A protein surface that mixes methionines and alanines with charged side chains and histidines poses a double problem: a binder must cover the nonpolar patches while finding partners for the polar groups it shields from water. Our site, on a transcriptional regulator from Bacteroidota, is such a surface, and the binder is an antibody Fv. All structures and outcomes here are computational predictions, not experimental measurements.

Target sequence: MELRRDVFQAIADPTRRQIIEMLAASDMNMRSVADHFDMSRQAVALHMKVLEACGMLTITRSGREKHCTIIPAKLSEVHAWTEQFRSFWTAKLASLRQLVENGATELPAATVPQPGLHKKRKK

Starting antibody: VH: EVQLQQSGAELVRPGSSVKISCKGSGYGLYILATNWVKQRPGQGLEWIGQIFHLSGIANYNGKFKGKATLTADKSSSTAYMQLSSLTSEDSAVYFCASGSLEIRGVLEFWGQGTSVTVSS VL: DIVLTQSPASLTVSLGQRATISCRASESVESGGTNYLHWYQQKPGQPPKLLIYRGSNLASGIPARFSGSGSRTDFTLTINPVEADDVATYYCQQHLYFPRTFGGGTKLEIK

In silico complex, binder last:
């Protein structure tokens, strides 16, 4: 089976998201990661390989143990994807706030988000 | 400056249970996991376990399996430790501790400690 | 479990002198060139306070007279010069292997 490098596929699985949370809090050896789950060690190892292939973690030999370390930079792709939607919701909340604070029966004229918010692009 | 605030001292009877809280606060707060540490009077430190706030997964030092139960309420940034079937051996100060994203896995922030006294 | 053996258990020094505290791990706590051994100071009635992380890195706000050295299984905390404010118990701690473990502690006193 060819492992995919798509970060969204890698984080779609609840077990892999739990692994990410654990490794974000602290580095662990492979045995410790596997001990947290009610599944075979082989099944956990497959999850770890998906995350490694995606570039979300590294697995390094240290003597007889495999040391696992998260690489958080890959999650920037998920962040960038979600950020394009945040401006939309911010505009919706601002319009709702204006309606509530005015106590009026009319909606503010500026409830429609401006298209082409390209000027908000930044590094 | 992250601060961890623990619940107050407990005086309890043998065989009962107690639940200790640890609430995080402060500028730039981001707690992924809360660790718990036991210290008996005049003695050293023992790691009890940790709880991951988002998933609710806990892992325990084998010495404390069945004794301690760790939970968290992610809506309030509060972690809890319940100690069950208390005996005099459980009389101790209990600390919560957490790390930062910058020096992951290192217990940088500590609560003030919660004294538990088990007396008949 | 990884056993951390501290020596000495108790240490008395004069102000201005060097104090040296040893921590020996039952197995190497090094992985990928990083040592997962940390040092804490605890004064009576207070929680532990991080001094040194990952063998030799000075924690924020800790005076430069504290230093850590060593690797793999043998680690040293050095206080030079010792000041009155350093009266405390010192603990080493590892987190490379589950479960996390602490050394037995070293009490530092000033004569």
């Amino acid at each position: 089976m060819e492992l995919r490098r798509d970060v969204f596929q890698a984080i779609a699985d609840p077990t892999r998201r739990q692994i990410i949370e654990m490794l974000a809090a602290s580095d662990m050896n492979m045995r410790s990661v596997a001990d947290h789950f009610d599944m075979s060690r082989q099944a956990v190892a497959l999850h770890m390989k998906v995350l490694e292939a995606c570039g979300m973690l590294t697995i390094t030999r240290s003597g007889r143990e495999k040391h696992c370390t998260i690489i958080p930079a890959k999650l920037s792709e998920v962040h960038a994807w979600t950020e394009q939607f945040r401006s939309f919701w911010t505009a919706k909340l601002a319009s709702l706030r204006q309606l509530v604070e005015n106590g009026a029966t009319e909606l503010p004229a500026a409830t429609v988000p401006q298209p082409g918010l390209h000027k908000k692009r930044k590094k | 400056e992250v601060q961890l605030q623990q619940s107050g001292a407990e005086l309890v009877r043998p065989g009962s249970s107690v639940k200790i809280s640890c609430k995080g606060s402060g500028y730039g707060l981001y707690i992924l996991a809360t660790n718990w540490v036991k210290q008996r009077p005049g003695q050293g430190l023992e790691w009890i376990g940790q709880i991951f706030h988002l998933s609710g997964i806990a892992n325990y030092n084998g010495k404390f399996k069945g004794k301690a139960t760790l939970t968290a309420d992610k809506s309030s940034s509060t972690a809890y430790m319940q100690l069950s079937s208390l005996t005099s051996e459980d009389s101790a100060v209990y600390f919560c501790a957490s790390g930062s994203l910058e020096i992951r896995g290192v217990l940088e922030f500590w609560g003030q400690g919660t004294s538990v006294t088990v007396s008949s | 479990d990884i056993v951390l053996t501290q020596s000495p258990a108790s240490l008395t020094v004069s102000l201005g002198q060097r104090a040296t505290i040893s921590c020996r791990a039952s197995e190497s706590v090094e992985s990928g060139g990083t040592n997962y051994l940390h040092w804490y100071q605890q004064k009576p009635g207070q929680p532990p306070k991080l001094l040194i992380y990952r063998g030799s890195n000075l924690a924020s706000g800790i005076p430069a007279r504290f230093s850590g050295s060593g690797s793999r299984t043998d680690f040293t905390l050095t206080i030079n010069p010792v000041e009155a404010d350093d009266v405390a118990t010192y603990y080493c701690q590892q987190h490379l292997y589950f479960p996390r473990t602490f050394g037995g502690g070293t009490k530092l006193e000033i004569k």

Numbering runs sequentially along each chain. Antibody residues are labelled heavy or light, and all others belong to the target. Each mutant is built from and compared with the template, the best design so far.

We begin with light Ser31Lys in CDR-L1, where the serine rests against His67. The mutant is predicted to bind more weakly. It has no reliable pose, so we can only suspect that a long, charged side chain fits poorly beside this target strand.

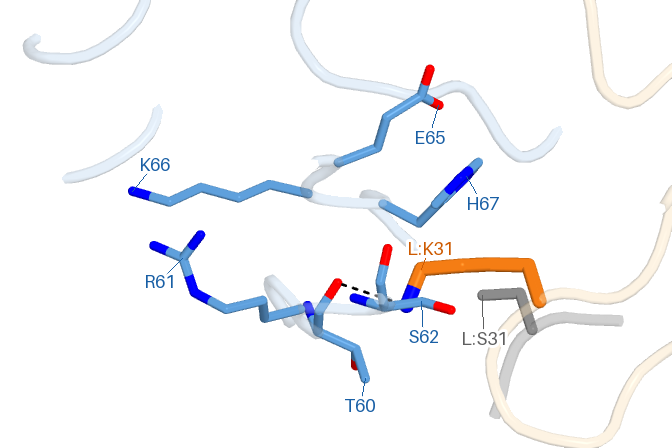
Light Ser31Lys near Ser62, Glu65 and His67, with the old side chain gray, the new one orange and target residues blue. Here and below, any dashes link polar atoms that lie close in one sampled model; a bond that most other predictions lack is treated as absent in the text.

Heavy Phe52Leu and heavy His53Tyr come together in CDR-H2. The phenylalanine covers Glu21, Met22, Ala25 and Met28, while the histidine grazes Glu21. Predicted binding is essentially unchanged. The leucine keeps Glu21 and Met22, the tyrosine stays peripheral, and light Phe98 picks up Met28, perhaps offsetting the lost coverage.

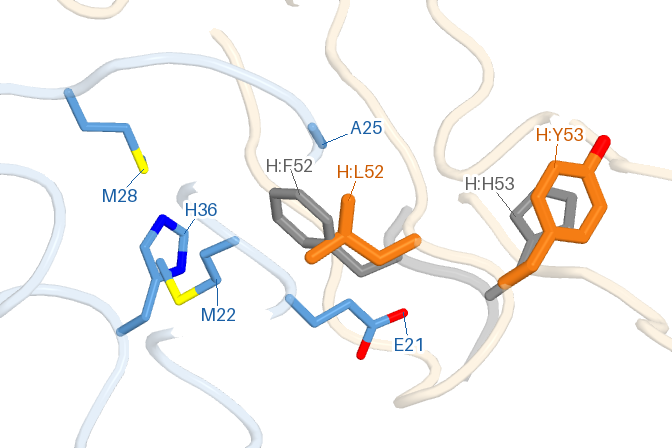
Heavy Phe52Leu and heavy His53Tyr near Glu21, Met22, Ala25 and Met28.

Heavy Ser55Arg replaces a serine that hydrogen-bonds to Glu21, and the accompanying heavy Asn59Gly removes a side chain lying against His36. This mutant scores level with the template. The arginine forms a salt bridge with Glu21 but also approaches Arg17, so attraction and repulsion may cancel. The glycine hardly reaches His36.

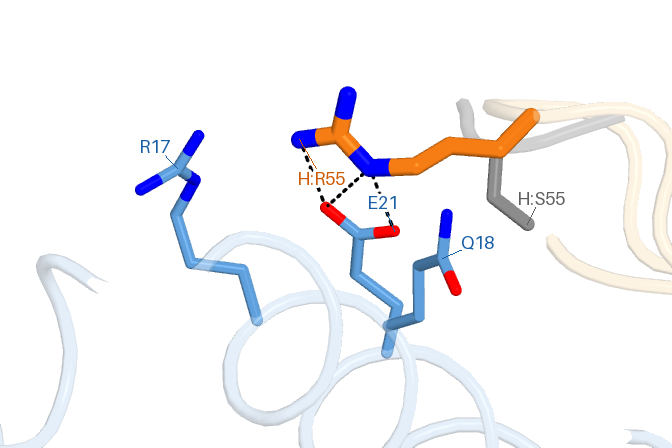
Heavy Ser55Arg beside Arg17, Gln18 and Glu21.

In CDR-L3, light Leu96Asn and light Tyr97Asp replace residues that lean on His67 and Glu65, respectively. The pair is predicted to bind much more tightly and becomes the template. The aspartate makes a salt bridge with Arg31 and a hydrogen bond with Ser32, while the asparagine only brushes Asn29. Charge pairing is a plausible explanation, although this mutant cannot separate the two substitutions.

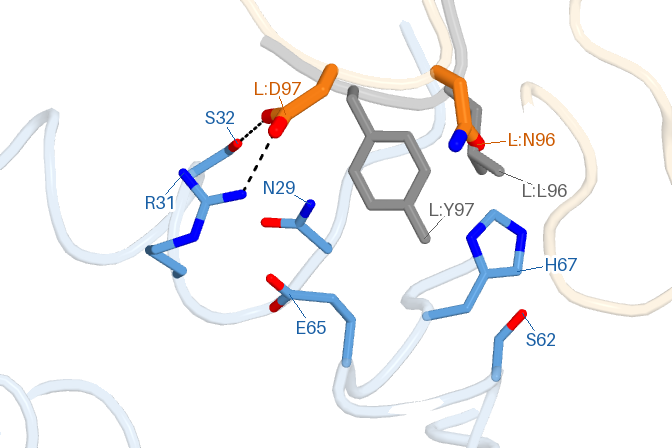
Light Tyr97Asp and light Leu96Asn with Asn29, Arg31, Ser32, Glu65 and His67.

Next come heavy Arg104Gln and heavy Gly105Pro in CDR-H3. The arginine pairs with Asp27, hydrogen-bonds to the Leu23 backbone and touches Ala24 and Ile70; the glycine makes a backbone hydrogen bond with Ala25. The modelled interaction gets far weaker, with no dependable pose. Glutamine lacks the charge and proline lacks a backbone NH, and either loss could be responsible.

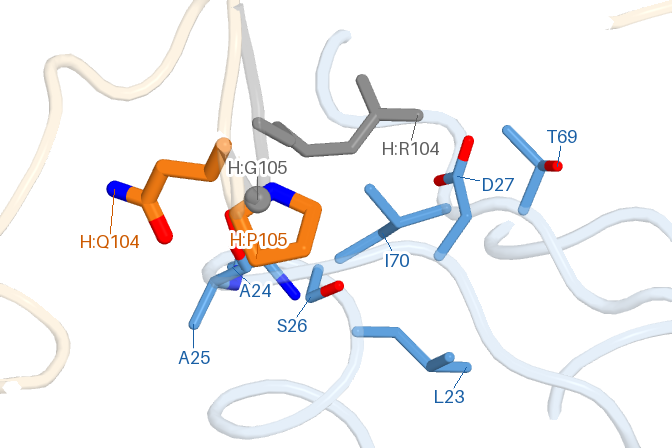
Heavy Arg104Gln and heavy Gly105Pro, overlaid on the template's pose, near Leu23, Ala24, Ala25 and Asp27.

Heavy Gln50Leu alters a CDR-H2 residue that scarcely meets His36. The substitution is computed to be favorable and is carried forward. The leucine has no consistent target contact, so any benefit is probably indirect: heavy Ile57 now reaches Met22 and light Arg100 hydrogen-bonds to Ser26, though heavy Leu32 leaves Ala25.

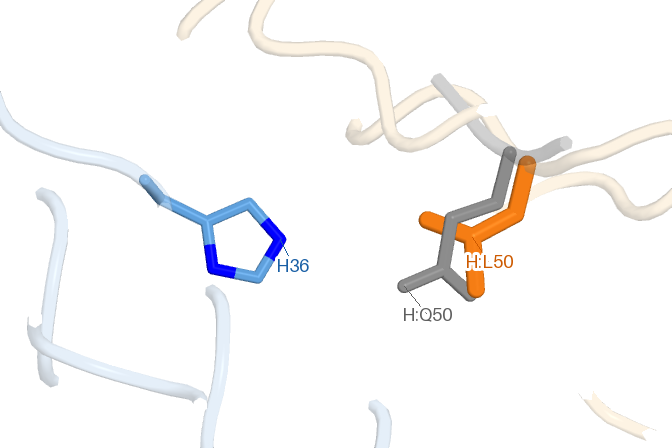
Heavy Gln50Leu near His36.

Light Ser31Ala takes the hydroxyl off the serine beside His67. Predicted binding holds steady, and the template keeps its serine. Alanine makes the same contact, suggesting that the hydroxyl contributes little.

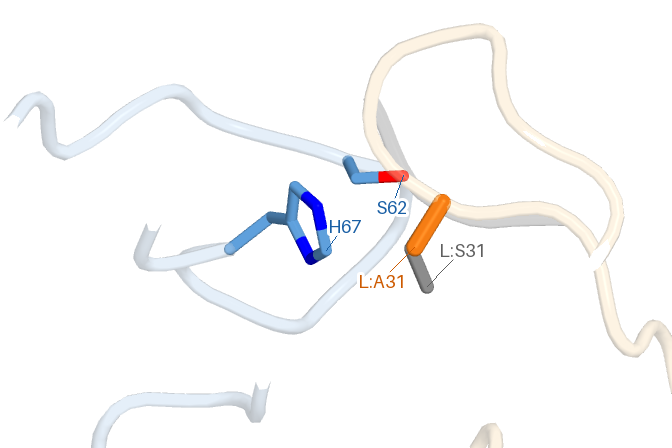
Light Ser31Ala beside Ser62 and His67.

The next mutant combines heavy Leu54Pro, heavy Ile57Leu, heavy Gly105Ser and light Phe98Leu. In the template, the backbones of heavy Leu54 and heavy Gly105 hydrogen-bond to Glu21 and Ala25, respectively; heavy Ile57 touches Met22, His36 and Phe37; and light Phe98 covers Met28, Ser32 and His36. The combination scores far below the template and yields no trustworthy pose. Proline cannot donate a backbone hydrogen bond to Glu21, which makes it one suspect among the four.

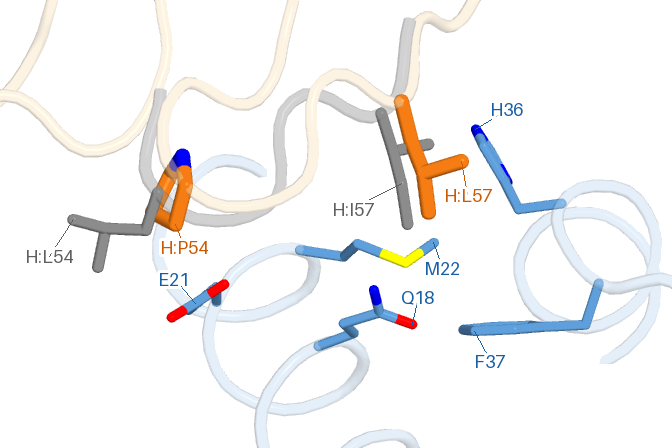
Heavy Ile57Leu and heavy Leu54Pro near Glu21, Met22, His36 and Phe37.

Heavy Phe52Leu now appears alone, replacing a ring that contacts Met22 and Ala25. It is computed to be neutral and is not kept. The leucine lies against Glu21 and Met22, so either hydrophobic side chain seems adequate in this setting.

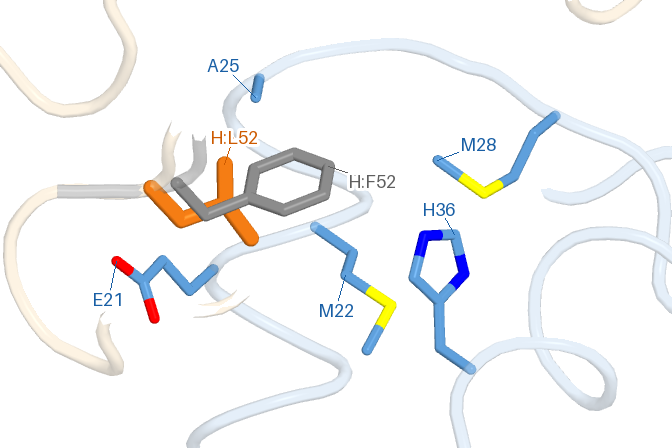
Heavy Phe52Leu with Glu21, Met22 and Ala25.

Light Tyr36Lys removes a tyrosine that both stacks against and hydrogen-bonds to Asp27 and His67. The substitution is predicted to diminish binding. Lysine forms a salt bridge with Asp27, but heavy Arg104 loses its own. The mutant apparently trades one ion pair for another while giving up the ring's packing, and new hydrogen bonds from light Ser31 and light His95 do not make up the difference.

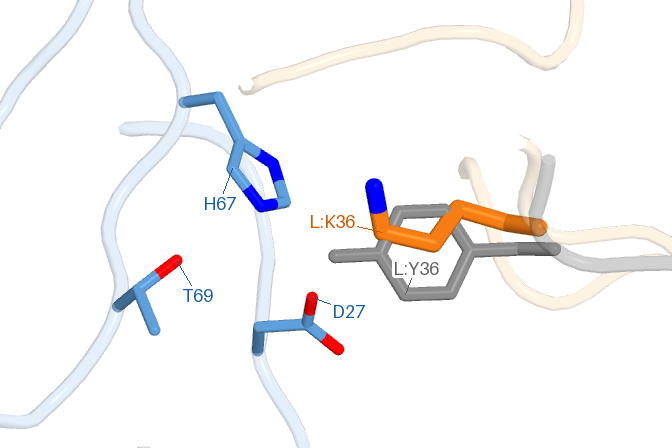
Light Tyr36Lys beside Asp27 and His67.

Heavy Leu50Trp, heavy Phe52Leu, heavy Gly105Val and light Ser31Ala arrive together. Of the old residues, the leucine has no regular contact, the phenylalanine touches Met22 and Ala25, the glycine bonds to the Ala25 backbone, and the serine meets His67. The modelled interaction gets stronger, and all four enter the template.

The tryptophan spreads across Met22, Ala25, Ser26 and Met28 and hydrogen-bonds to His36. Heavy Leu52 touches Glu21 and Met22, and light Ala31 stays on His67. Heavy Val105 makes no lasting contact, so the glycine's bond is dispensable here, while heavy Val106 reaches Ser26. Filling space with the indole is the likeliest source of the gain, though it is never tested alone.

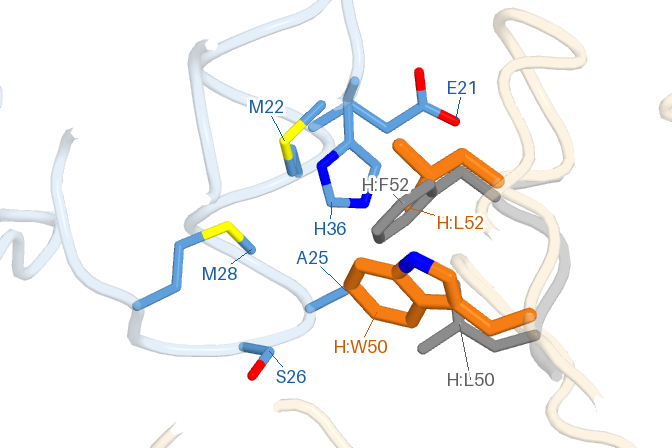
Heavy Phe52Leu and heavy Leu50Trp with Met22, Ala25, Ser26, Met28 and His36.

Light Asp97Pro replaces the aspartate that pairs with Arg31 and now hydrogen-bonds to both Asn29 and Ser32. The mutant is predicted to bind far more weakly. Proline only skims Asn29 and Ser32 and offers Arg31 no charge. This supports an important role for the carboxylate, although proline may also distort the loop.

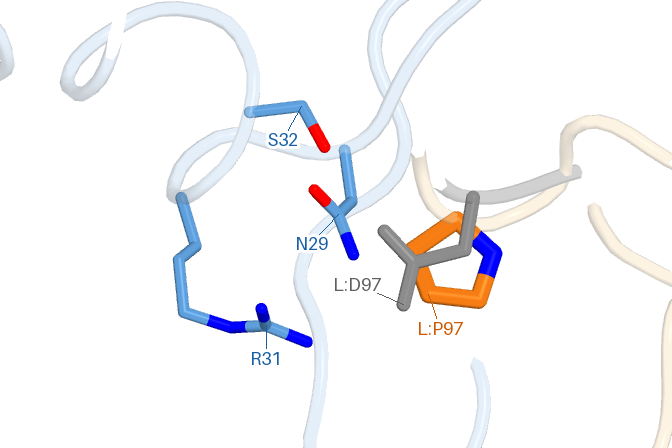
Light Asp97Pro near Asn29, Arg31 and Ser32.

With heavy Asn59Leu, a polar residue against His36 becomes a hydrophobic one. The mutant scores about the same as the template, which stays in place. Leucine touches Asp35 as well as His36. Together with the earlier glycine, this suggests a tolerant position.

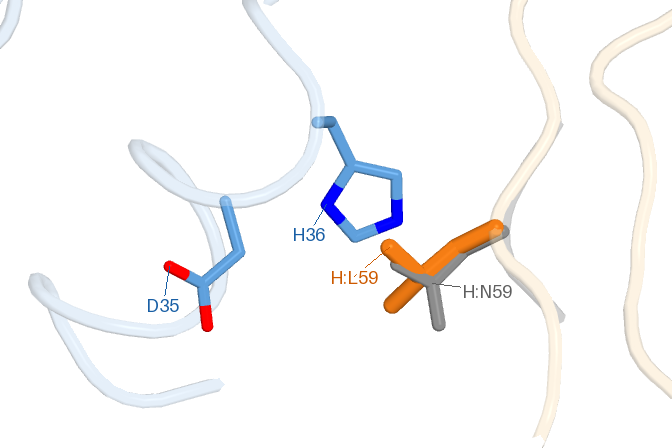
Heavy Asn59Leu beside Asp35 and His36.

Another mutant carries heavy Leu32Tyr, heavy Ile57Phe, heavy Ala58Asn and light Arg100Tyr. The leucine sits on Ala24 and Ala25, the isoleucine on Gln18, His36 and Phe37; the alanine grazes His36, and the arginine hydrogen-bonds to Ser26. The set is computed to be unfavorable. Heavy Phe57 adds Met22, light Tyr100 keeps the Ser26 bond and heavy Asn58 remains marginal. However, heavy Tyr32 loses the alanine patch, and the hydrogen bonds from heavy Trp50 to His36 and heavy His53 to Glu21 disappear. The added bulk may disturb the fit, but no single substitution can be blamed.

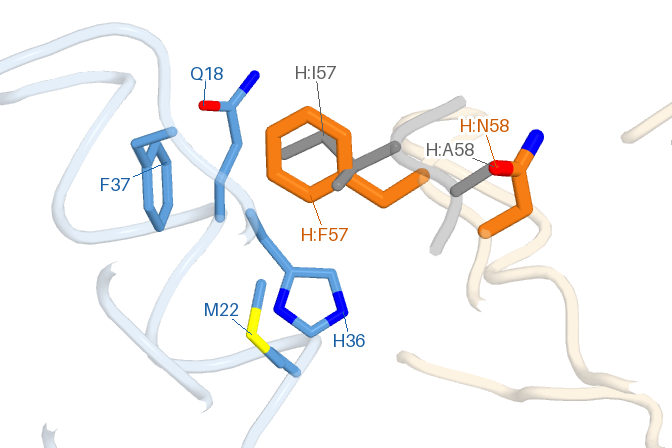
Heavy Ile57Phe and heavy Ala58Asn near Gln18, Met22, His36 and Phe37.

Light Ala31Tyr puts a ring where a methyl group touches His67. Predicted binding becomes much weaker. Yet the tyrosine hydrogen-bonds to the backbones of Thr60 and His67 and lies against Ser62, Glu65 and His67. These contacts do not explain the loss, but the results with serine, alanine and lysine also fit a preference for small residues.

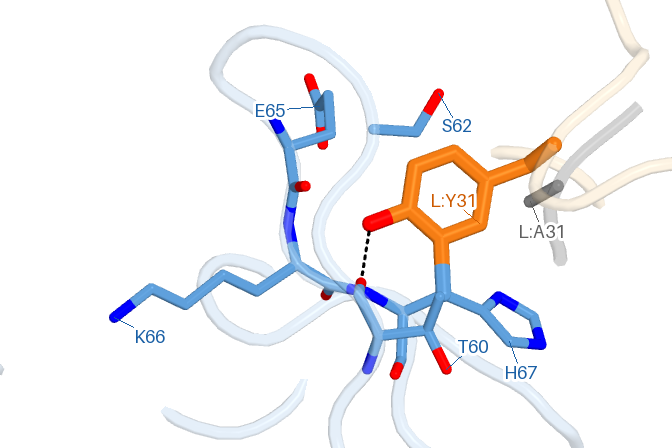
Light Ala31Tyr with Thr60, Ser62, Glu65 and His67.

Heavy Leu52Phe and light Asp97Tyr restore two starting residues, replacing the leucine on Glu21 and Met22 and the aspartate bound to Asn29, Arg31 and Ser32. The reversion is predicted to diminish binding sharply. The phenylalanine keeps the leucine's contacts, but the tyrosine merely rests against Arg31. The pose shifts, light Glu27 pairs with Arg31, and heavy Trp50 loses its bond to His36. Losing the aspartate is the probable cause, although phenylalanine might also crowd the tryptophan.

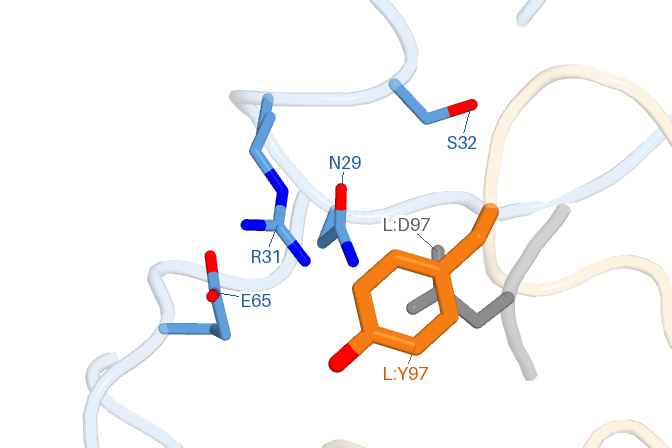
Light Asp97Tyr near Asn29, Arg31, Ser32 and Glu65.

Heavy Leu32Met, heavy Ser55His, heavy Arg104Val and light Phe98Tyr are also made together. The leucine covers Ala24 and Ala25; the serine touches Gln18 and bonds to Glu21; the arginine holds Asp27 and the backbones of Leu23 and Ala24; and the phenylalanine contacts Met28, Ser32 and His36. The modelled interaction gets much weaker, and the pose is too uncertain to interpret. Valine cannot supply the arginine's polar bonds, but the other substitutions may contribute too.

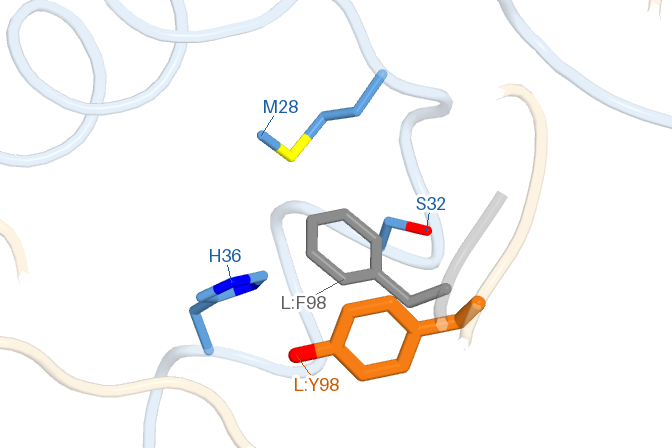
Light Phe98Tyr, overlaid on the template's pose, near Met28, Ser32 and His36.

The best design therefore carries heavy Gln50Trp, heavy Phe52Leu, heavy Gly105Val, light Ser31Ala, light Leu96Asn and light Tyr97Asp. It is predicted to bind far more tightly than the starting antibody, with a confidently modelled interface.

Final sequence: VH: EVQLQQSGAELVRPGSSVKISCKGSGYGLYILATNWVKQRPGQGLEWIGWILHLSGIANYNGKFKGKATLTADKSSSTAYMQLSSLTSEDSAVYFCASGSLEIRVVLEFWGQGTSVTVSS VL: DIVLTQSPASLTVSLGQRATISCRASESVEAGGTNYLHWYQQKPGQPPKLLIYRGSNLASGIPARFSGSGSRTDFTLTINPVEADDVATYYCQQHNDFPRTFGGGTKLEIK

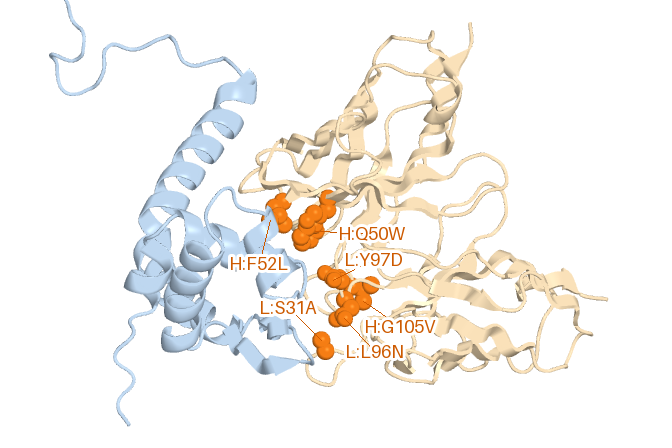
The final complex, with the target pale blue, the antibody pale orange and side chains that differ from the start shown as orange spheres.

For this target, the predictions favor hydrophobic cover over Met22, Ala25 and Met28, surrounded by well-placed polar partners. Tryptophan at heavy 50 and leucine at heavy 52 supply that cover, helped by heavy Leu32, heavy Ile57 and light Phe98. The best-supported polar choices are aspartate at light 97, facing Arg31, and tyrosine at light 36, spanning Asp27 and His67. Arginine at heavy 104 for Asp27 and the hydrogen bonds from heavy 53 to 55 to Glu21 also look worth preserving, though those positions change only in combinations.

Heavy 59 appears flexible in its requirements, whereas light 31 does best with alanine or serine. The predictions argue against large side chains at light 31, losing the carboxylate at light 97, adding a lysine that competes for Asp27 and, more tentatively, placing proline where the backbone bonds to the target.